# Minibinder variants against a CinA C-terminal domain-containing protein

The target was a CinA C-terminal domain-containing protein from Actinomycetota.

Target sequence: MTDPLVDGTRAGDLVAVLTARGETVATAESLTAGLFTATIAGVPGASNVLRGGLVVYATDLKATLAGVDPARLAEDGPVAASTARALADGARARCGADWGVGLTGVAGPDTQDGHPVGTVFLSISGAAGTSVLELGLSGDRWQIRKSAVSAAVSGLLDRVQETSAG

Starting binder sequence: DELLEVIESEIRMALRIARELAGDDEEDEPEEIEELESKEDEDTEVEVAKYKLKNGRKIEIKAERNKKTGDIDTEIKGKIKVPELSQ

Structure prediction before any mutation:
């Protein structure tokens, strides 16, 4: 039986590609609160590729657990491109993974720090550098969190398939 | 131009994400580079590209190479909206 978290995502493809390359992933998650990690773990064989994840829900934990610079965090806030980039880099470094994924944003129902509901920053860190993009996702709190995970899975898969193994 | 190739790859990835989340097969391919700026100093090489999409929207992508490490960091400036499931 398929894990319901995996359904509708490309997590199976991601695990297969990472497994074939002998590469690993870790994540630092705020709004998704471990849902990316749980989704990957739902794929048979995930232990070959998933190093783990950091749930950095409270703002200060982004600094203390994921290594986001406290001064930058105070300046830019928990929902920002710079914070997502540091989360991805921190996950990659602290978990000893080939790839790091950073997710922070506003699942709602309330806005946060001037960001509308559905604002999600997704960052992907790898050996060649780190990317970040801002998504405007729709739906209720569950739909936003689920879509953020799906976006992260698809984005990482795309980056892995476009990057030559070293 | 390696930074430009990276920029093109990033915009394709972002658009693919948007299509997959919406369940939409609509093409949202970059149509042309509207503007390209390049800067370089001792430590960094930066390119910023503005793209016009087929649907008329514009997206700005920055790619920055750290000359010491070779790392290329990117940022897609502006919000990538998932095509709306309107009503």
């Amino acid at each position: 039986m398929t894990d319901p978290l995996v359904d509708g995502t490309r997590a199976g493809d991601l695990v297969a590609v990472l497994t074939a390359r002998g590469e690993t992933v870790a994540t630092a998650e705020s709004l998704t609160a471990g849902l990316f990690t749980a989704t990957i773990a739902g794929v048979p064989g995930a232990s070959n590729v998933l190093r783990g994840g950091l749930v950095v829900y409270a703002t200060d934990l982004k600094a203390t657990l994921a290594g986001v610079d406290p001064a930058r965090l105070a300046e830019d806030g928990p929902v920002a491109a710079s914070t997502a980039r540091a989360l991805a880099d921190g996950a990659r470094a602290r978990c000893g993974a080939d790839w790091g994924v950073g997710l922070t944003g506003v699942a709602g129902p309330d806005t946060q720090d001037g960001h509308p509901v559905g604002t999600v920053f997704l960052s992907i860190s790898g050996a060649a550098g780190t990317s970040v993009l801002e998504l405007g996702l729709s739906g209720d709190r569950w739909q936003i969190r689920k879509s953020a995970v799906s976006a992260a899975v698809s984005g990482l898969l795309d980056r892995v398939q476009e990057t030559s193994a070293g | 131009d390696e930074l430009l190739e990276v920029i093109e790859s990033e915009i394709r990835m972002a658009l693919r994400i948007a299509r997959e989340l919406a369940g939409d097969d609509e093409e949202d391919e970059p149509e042309e580079i509207e503007e390209l700026e390049s800067k370089e100093d001792e430590d960094t090489e930066v390119e910023v590209a503005k793209y016009k999409l087929k649907n008329g929207r514009k997206i700005e992508i920055k790619a920055e190479r750290n000359k010491k490490t070779g790392d290329i960091d990117t940022e897609i400036k502006g919000k990538i909206k998932v095509p709306e499931l309107s009503q």

All structures and binding changes described here were predicted by computation, and none was observed experimentally.

## G to K at position 70, D to Q at 73, E to Q at 75, I to L at 80

This variant ranked lower than the parent sequence, the best design so far. On the binder's fourth strand, Q73 lay against target R85 but lost the hydrogen bond that D73 had made to the backbone of target T130. Binder K79 also lost its salt bridge to target E134. These polar losses may have outweighed a new contact between L80, in the following loop, and target L133.

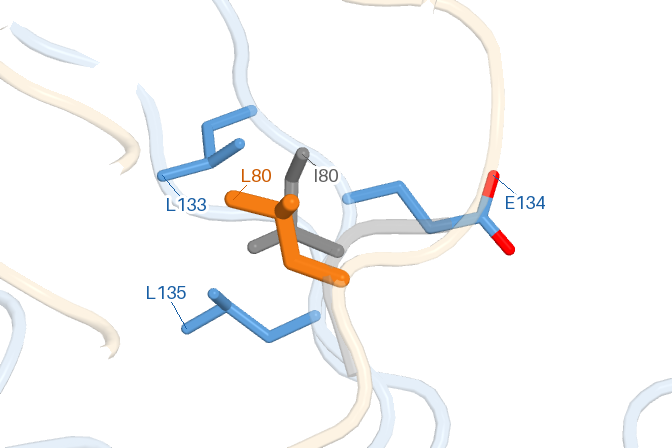
I to L at position 80 beside target L133, E134 and L135, with the old side chain gray, the new one orange and target residues blue. Here and below, any dashes link polar atoms that lie close in one sampled model; the description keeps to bonds found in a majority of the models.

## E to T at position 20, L to M at 21, D to Y at 73

Predicted affinity fell. In the binder's first helix, E20 had formed a salt bridge with target R10 and a hydrogen bond with S154, and the shorter threonine kept neither. M21 exchanged target S150 for A151. Y73 spread over target R85, T130 and V132 but gave up the hydrogen bond to T130.

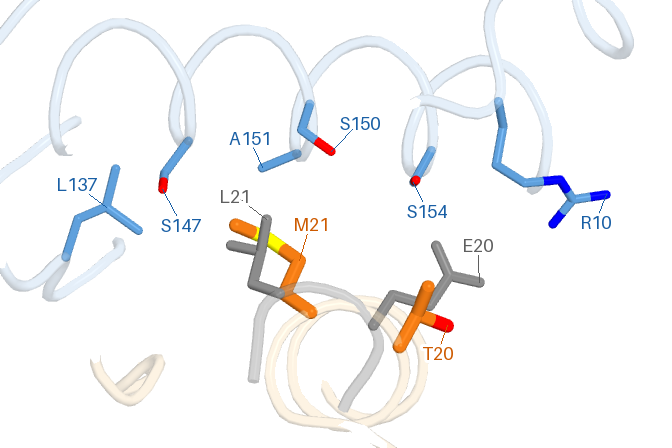
L to M at position 21 and E to T at 20, near target R10, S147, S150, A151 and S154.

## E to Q at position 75, I to M at 80, V to I at 82

The ranking was essentially unchanged, and the parent sequence was retained. Binder position 75 only grazed the target with either side chain. M80 lost contact with target L135 but preserved the backbone hydrogen bonds to E134 and G136, while I82 stayed against target L137 and added a hydrogen bond to S138. The loop appeared to accept similar hydrophobic residues.

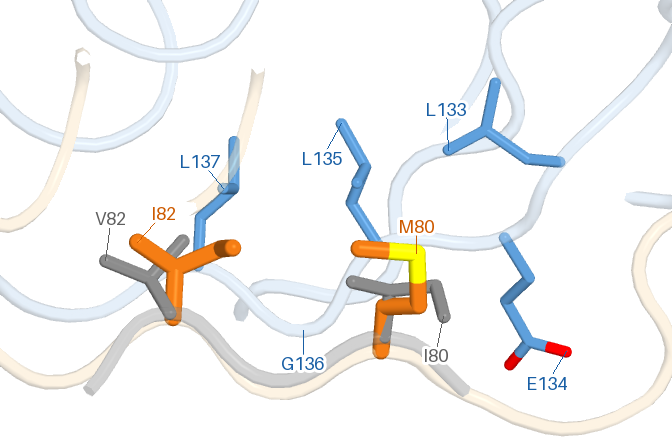
I to M at position 80 and V to I at 82, along target L133 to L137.

## L to E at position 3, R to K at 16, T to S at 74, K to P at 79

Predicted binding held level, although the binder shifted on the target. Its fourth strand slid, so that position 74 paired with target V132 and E134 instead of T130 and V132. K16 and P79 lacked their predecessors' salt bridges to target D158 and E134, but binder D71 gained one with target R85, perhaps in compensation. Position 3 stayed outside the interface.

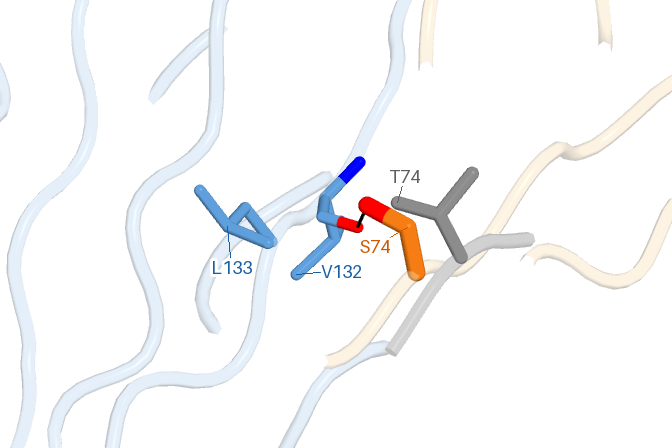
T to S at position 74 beside target V132 and L133, with the old binder superimposed on the new pose.

## S to K at position 9, E to R at 20, I to V at 72

This variant ranked about level with the parent sequence. K9 lost the serine's hydrogen bond to target E162. Reversing the charge at binder position 20 put a positive group near target R10 but created a salt bridge with target D158, suggesting that either charge could find a partner there. V72 retained the backbone bond to target A128.

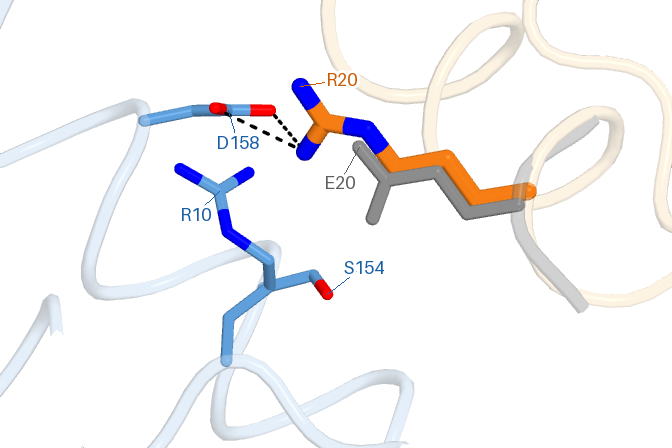
E to R at position 20, with target R10, S154 and D158.

## L to R at position 21, I to E at 72, E to D at 75

These mutations were predicted to impair binding severely. Binder L21 had rested against S147 and S150 on a target helix, whereas the charged R21 made no stable contact. E72 maintained backbone pairing and D75 remained peripheral. Losing the leucine was a plausible cause, though glutamate also favors a strand less than isoleucine does.

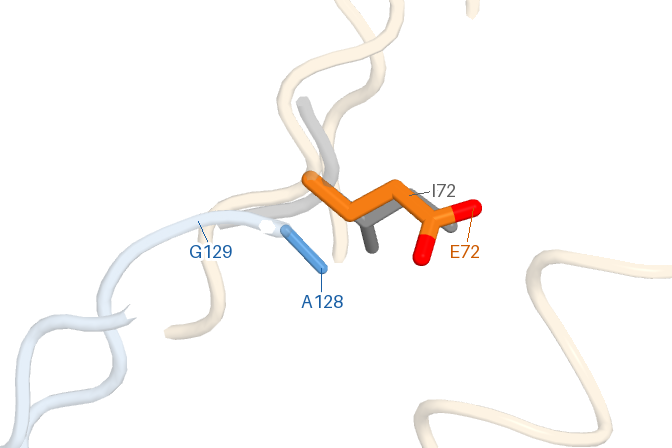
I to E at position 72, beside target A128 and G129.

## M to L at position 13, I to T at 17, D to P at 73

Predicted affinity fell sharply. The smaller, polar T17 hydrogen-bonded to target D158 but no longer covered A151, and L13 moved from target G155 toward R159 and E162. Proline, which has no backbone NH and fits strands poorly, removed the bond from position 73 to target T130. Binder I72 also lost its pairing with target A128.

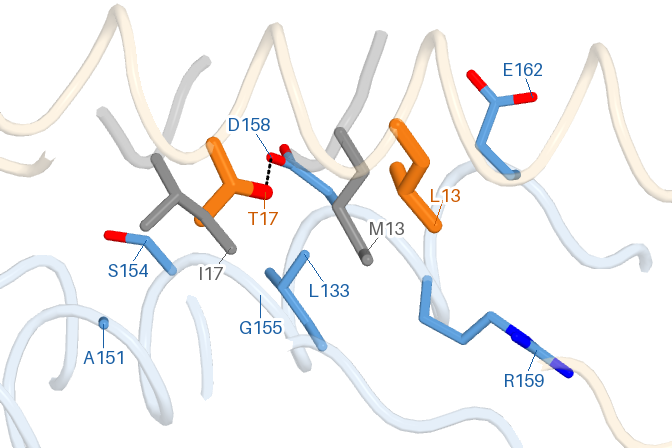
M to L at position 13 and I to T at 17, facing target A151, G155, D158, R159 and E162.

## M to F at position 13, D to A at 73, K to F at 81, V to I at 82

The variant ranked far lower. F13 kept the methionine's contacts and added target R159, but binder I17 left target A151, possibly displaced by the rigid ring. A73 could not hydrogen-bond to target T130, and binder K79 lost its salt bridge. F81 offered little contact, and a new backbone bond from I82 to target S138 did not offset the losses.

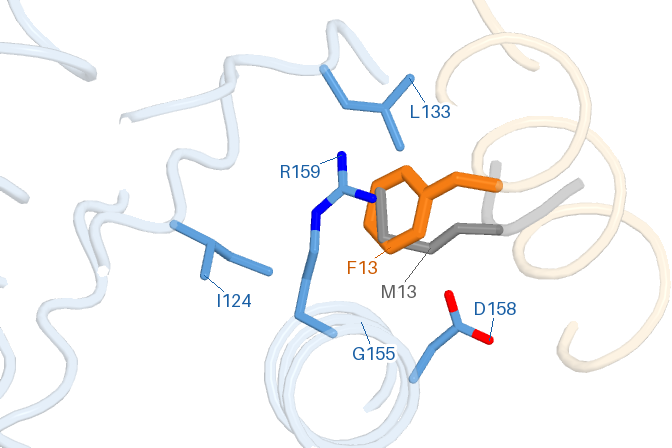
M to F at position 13, among target I124, L133, G155, D158 and R159.

## R to Y at position 16, E to S at 20, T to D at 74, I to N at 80

A large drop in affinity was predicted. Y16 and S20 made hydrogen bonds but gave up the salt bridges to target D158 and R10. D74, a poor strand former, lost backbone pairing with target T130, while the polar N80 lost both its pairing and its hydrophobic contact with target L135. The paired segment thus appeared to fray at both ends.

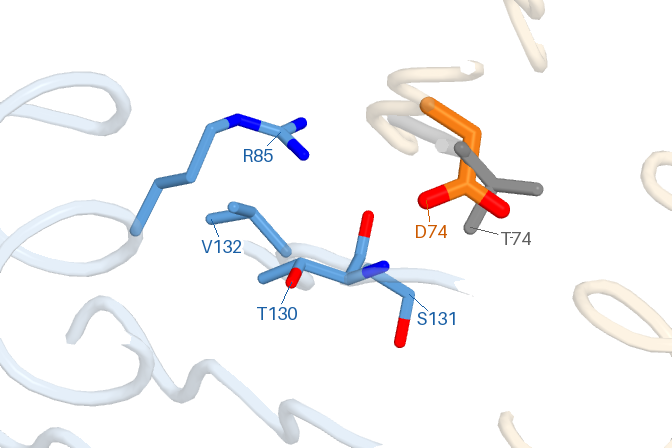
T to D at position 74, with target R85, T130, S131 and V132.

## S to K at position 9, L to V at 21, I to R at 76

This combination ranked much lower, although most contacts survived. K9 lay against target E162 without the former hydrogen bond, and V21 still reached target S147 and S150. R76 kept the backbone pairing with target V132 but brought a charge next to the hydrophobic L133, which may have been costly.

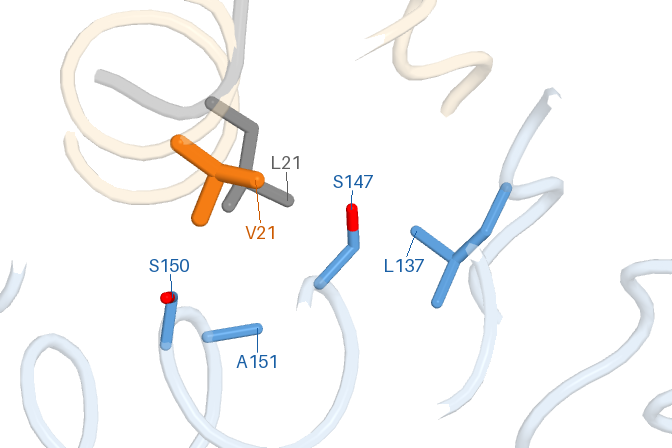
L to V at position 21, with target L137, S147, S150 and A151.

## L to M at position 21, D to L at 73, E to P at 75, I to F at 76

The mutations were predicted to impair binding greatly. M21 preserved the leucine's contacts and F76 still met target L133, but the binder's strand lost backbone bonds to target A128 and T130, and F76 no longer paired with V132. L73 also lacked the aspartate's hydrogen bond. A proline in mid-strand and a bulky neighbor could both have distorted the pairing.

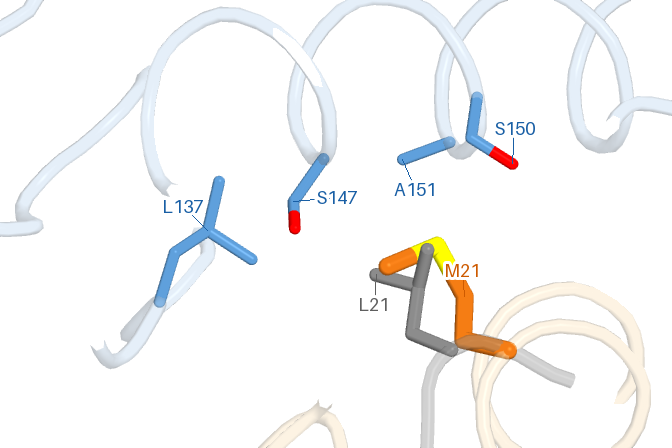
L to M at position 21, with target L137, S147, S150 and A151.

## E to D at position 10, D to T at 73, I to F at 76

Predicted affinity declined. Binder D10 kept the salt bridge to target R159 and added a hydrogen bond to S131. However, T73 lost the bond to target T130, and F76 again touched target L133 without pairing with V132. The ring may have been too large to let the two backbones approach closely.

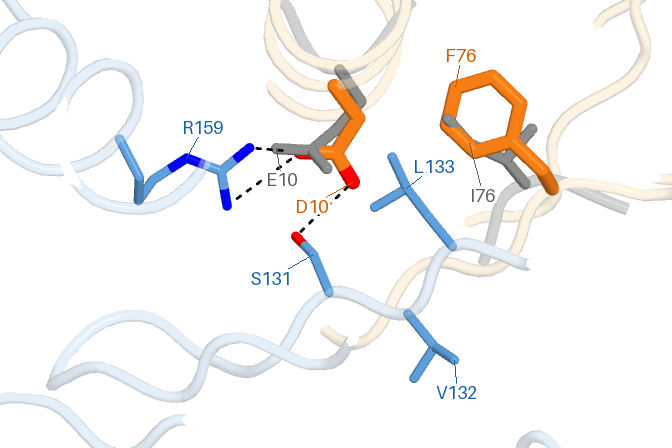
I to F at position 76 and E to D at 10, near target S131, V132, L133 and R159.

## I to A at position 72, I to V at 76, I to S at 80

The variant ranked far below the parent sequence, and the binder moved on the target. A72 and S80 had no lasting contacts, V76 only brushed target L133 and E134, and much of the backbone pairing disappeared. Shrinking these isoleucines together probably removed the hydrophobic support for the strand and loop.

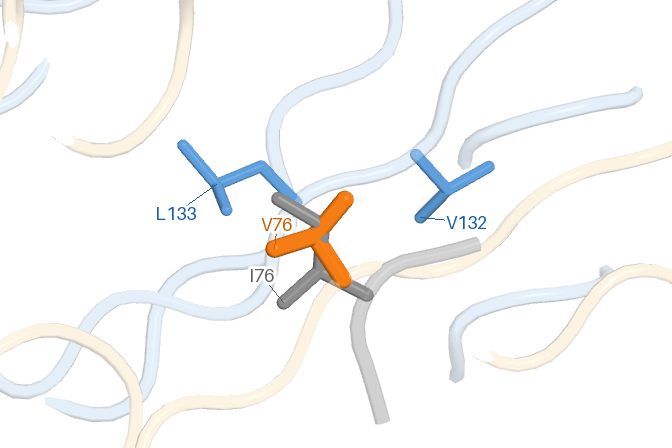
I to V at position 76, beside target V132 and L133.

## E to R at position 20, D to L at 71, K to P at 79

Predicted affinity rose, and this variant became the parent sequence. D71 had made only glancing contact at the start of the strand, whereas L71 settled against target A128 and G129, a small-residue surface plausibly better suited to an uncharged neighbor. Binder A14 and I80 gained contact with target L133.

The gain came despite R20 and P79 giving up salt bridges to target R10 and E134. Both mutations had appeared in neutral variants, which pointed toward L71 without isolating its effect.

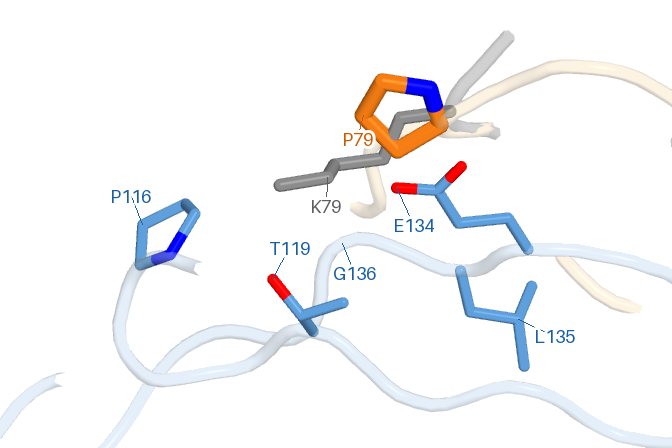
K to P at position 79, with target P116, T119, E134, L135 and G136.

## E to L at position 10, I to L at 72, I to V at 76, G to H at 78

This variant ranked far below the new parent sequence. Binder L10 could not replace the glutamate's salt bridge to target R159, the clearest loss. L72 and V76 preserved their predecessors' contacts, and H78, like the glycine, hardly engaged target E134. The contacts did not fully explain the size of the drop.

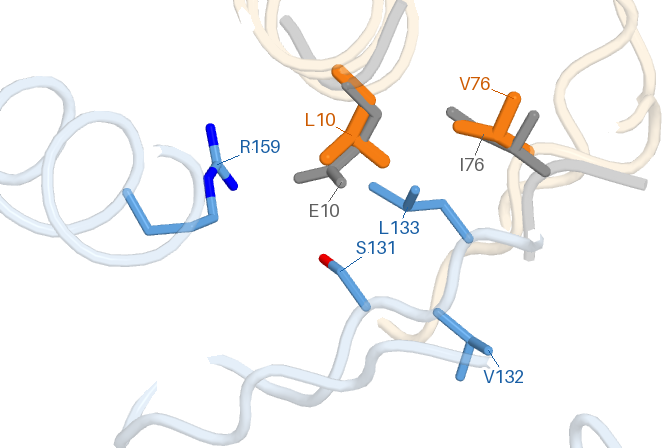
I to V at position 76 and E to L at 10, near target S131, V132, L133 and R159.

## M to L at position 13, R to K at 16, T to S at 74

No appreciable change in binding was predicted, so the parent sequence stood. L13 traded target G155 for R159, and K16 lost the salt bridges that R16 had made in this parent with target D158 and E162. S74 kept the backbone bonds to target R85, T130 and V132, suggesting that the threonine's methyl group was dispensable.

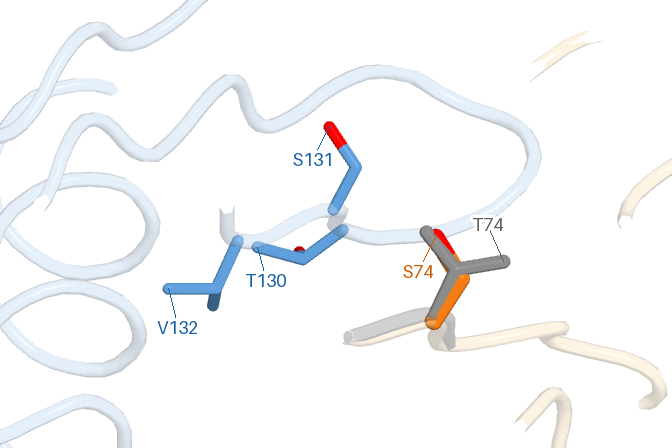
T to S at position 74, alongside target T130, S131 and V132.

## M to L at position 13, R to K at 16, E to P at 26, I to V at 72

These mutations were predicted to improve binding and were carried forward. L13 lay against target R159 and E162, K16 kept a salt bridge to E162, and binder I17 and R20 gained contact with target D158. V72 still paired with target A128, though no longer with T130. P26 made no stable target contact but may have stiffened its loop. Since the other mutations had all occurred in neutral variants, the source of the gain remained uncertain.

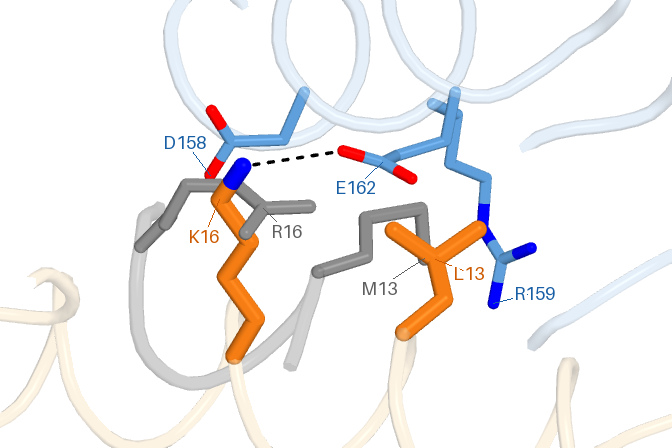
M to L at position 13 and R to K at 16, near target D158, R159 and E162, with the old binder superimposed on the new pose.

## E to Q at position 10, L to I at 13, D to N at 73, P to N at 79

Predicted affinity fell, and the parent sequence was kept. Q10 and N73 resembled the acids they replaced but lacked their charge, and the salt bridges to target R159 and R85 disappeared. I13 matched the leucine's contacts. N79 added hydrogen bonds to target E134 and G136, apparently too little to compensate, while binder I76 lost its backbone bond to E134.

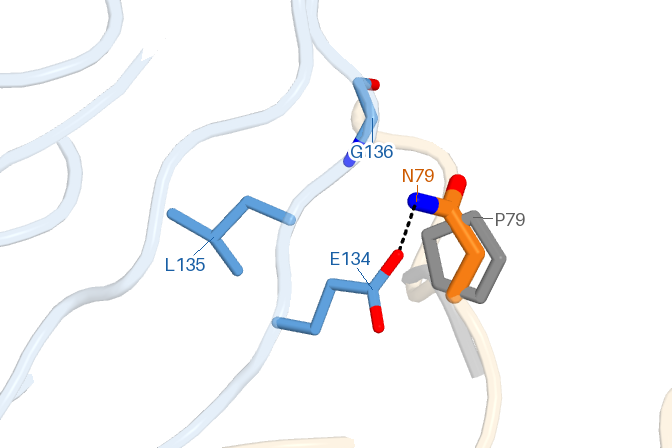
P to N at position 79, beside target E134, L135 and G136.

## Final design and target preferences

The best design ranked higher than the start and had a confidently predicted interface. It carried the mutations to L13, K16, R20, P26, L71, V72 and P79.

Final binder sequence: DELLEVIESEIRLALKIARRLAGDDPEDEPEEIEELESKEDEDTEVEVAKYKLKNGRKIEIKAERNKKTGLVDTEIKGPIKVPELSQ

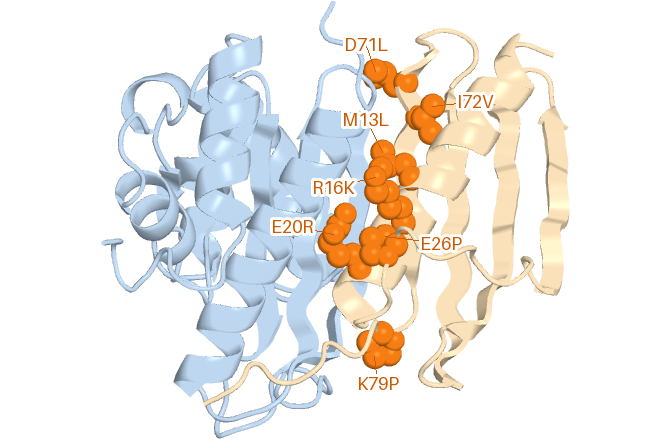
The final complex, with the target pale blue, the binder pale orange and side chains that differ from the start as orange spheres.

The predictions favored a binder that paired its backbone along target A128 to G136, through positions 72, 74, 76, 80 and 82, and laid a helix against the target helix bearing A151, D158, R159 and E162. Along the strand and loop, they favored leucine at 71, valine or isoleucine at 72, threonine or serine at 74, isoleucine at 76, and aliphatic residues at 80 and 82 to cover target L133, L135 and L137. The binder helix fared best with leucine at 13, isoleucine at 17, leucine at 21, and basic residues at 16 and 20 facing target E162 and D158. Acids at binder positions 10 and 73 complemented target R159 and R85.

Mutations were always combined, so individual effects remained inferences, but every variant that replaced binder E10, L21, D73 or I76 ranked lower. Proline was accommodated in the loop at 79. The predictions argued against proline within the strand, aromatic rings at 13 or 76, and polar or charged side chains at 17, 21, 76 or 80.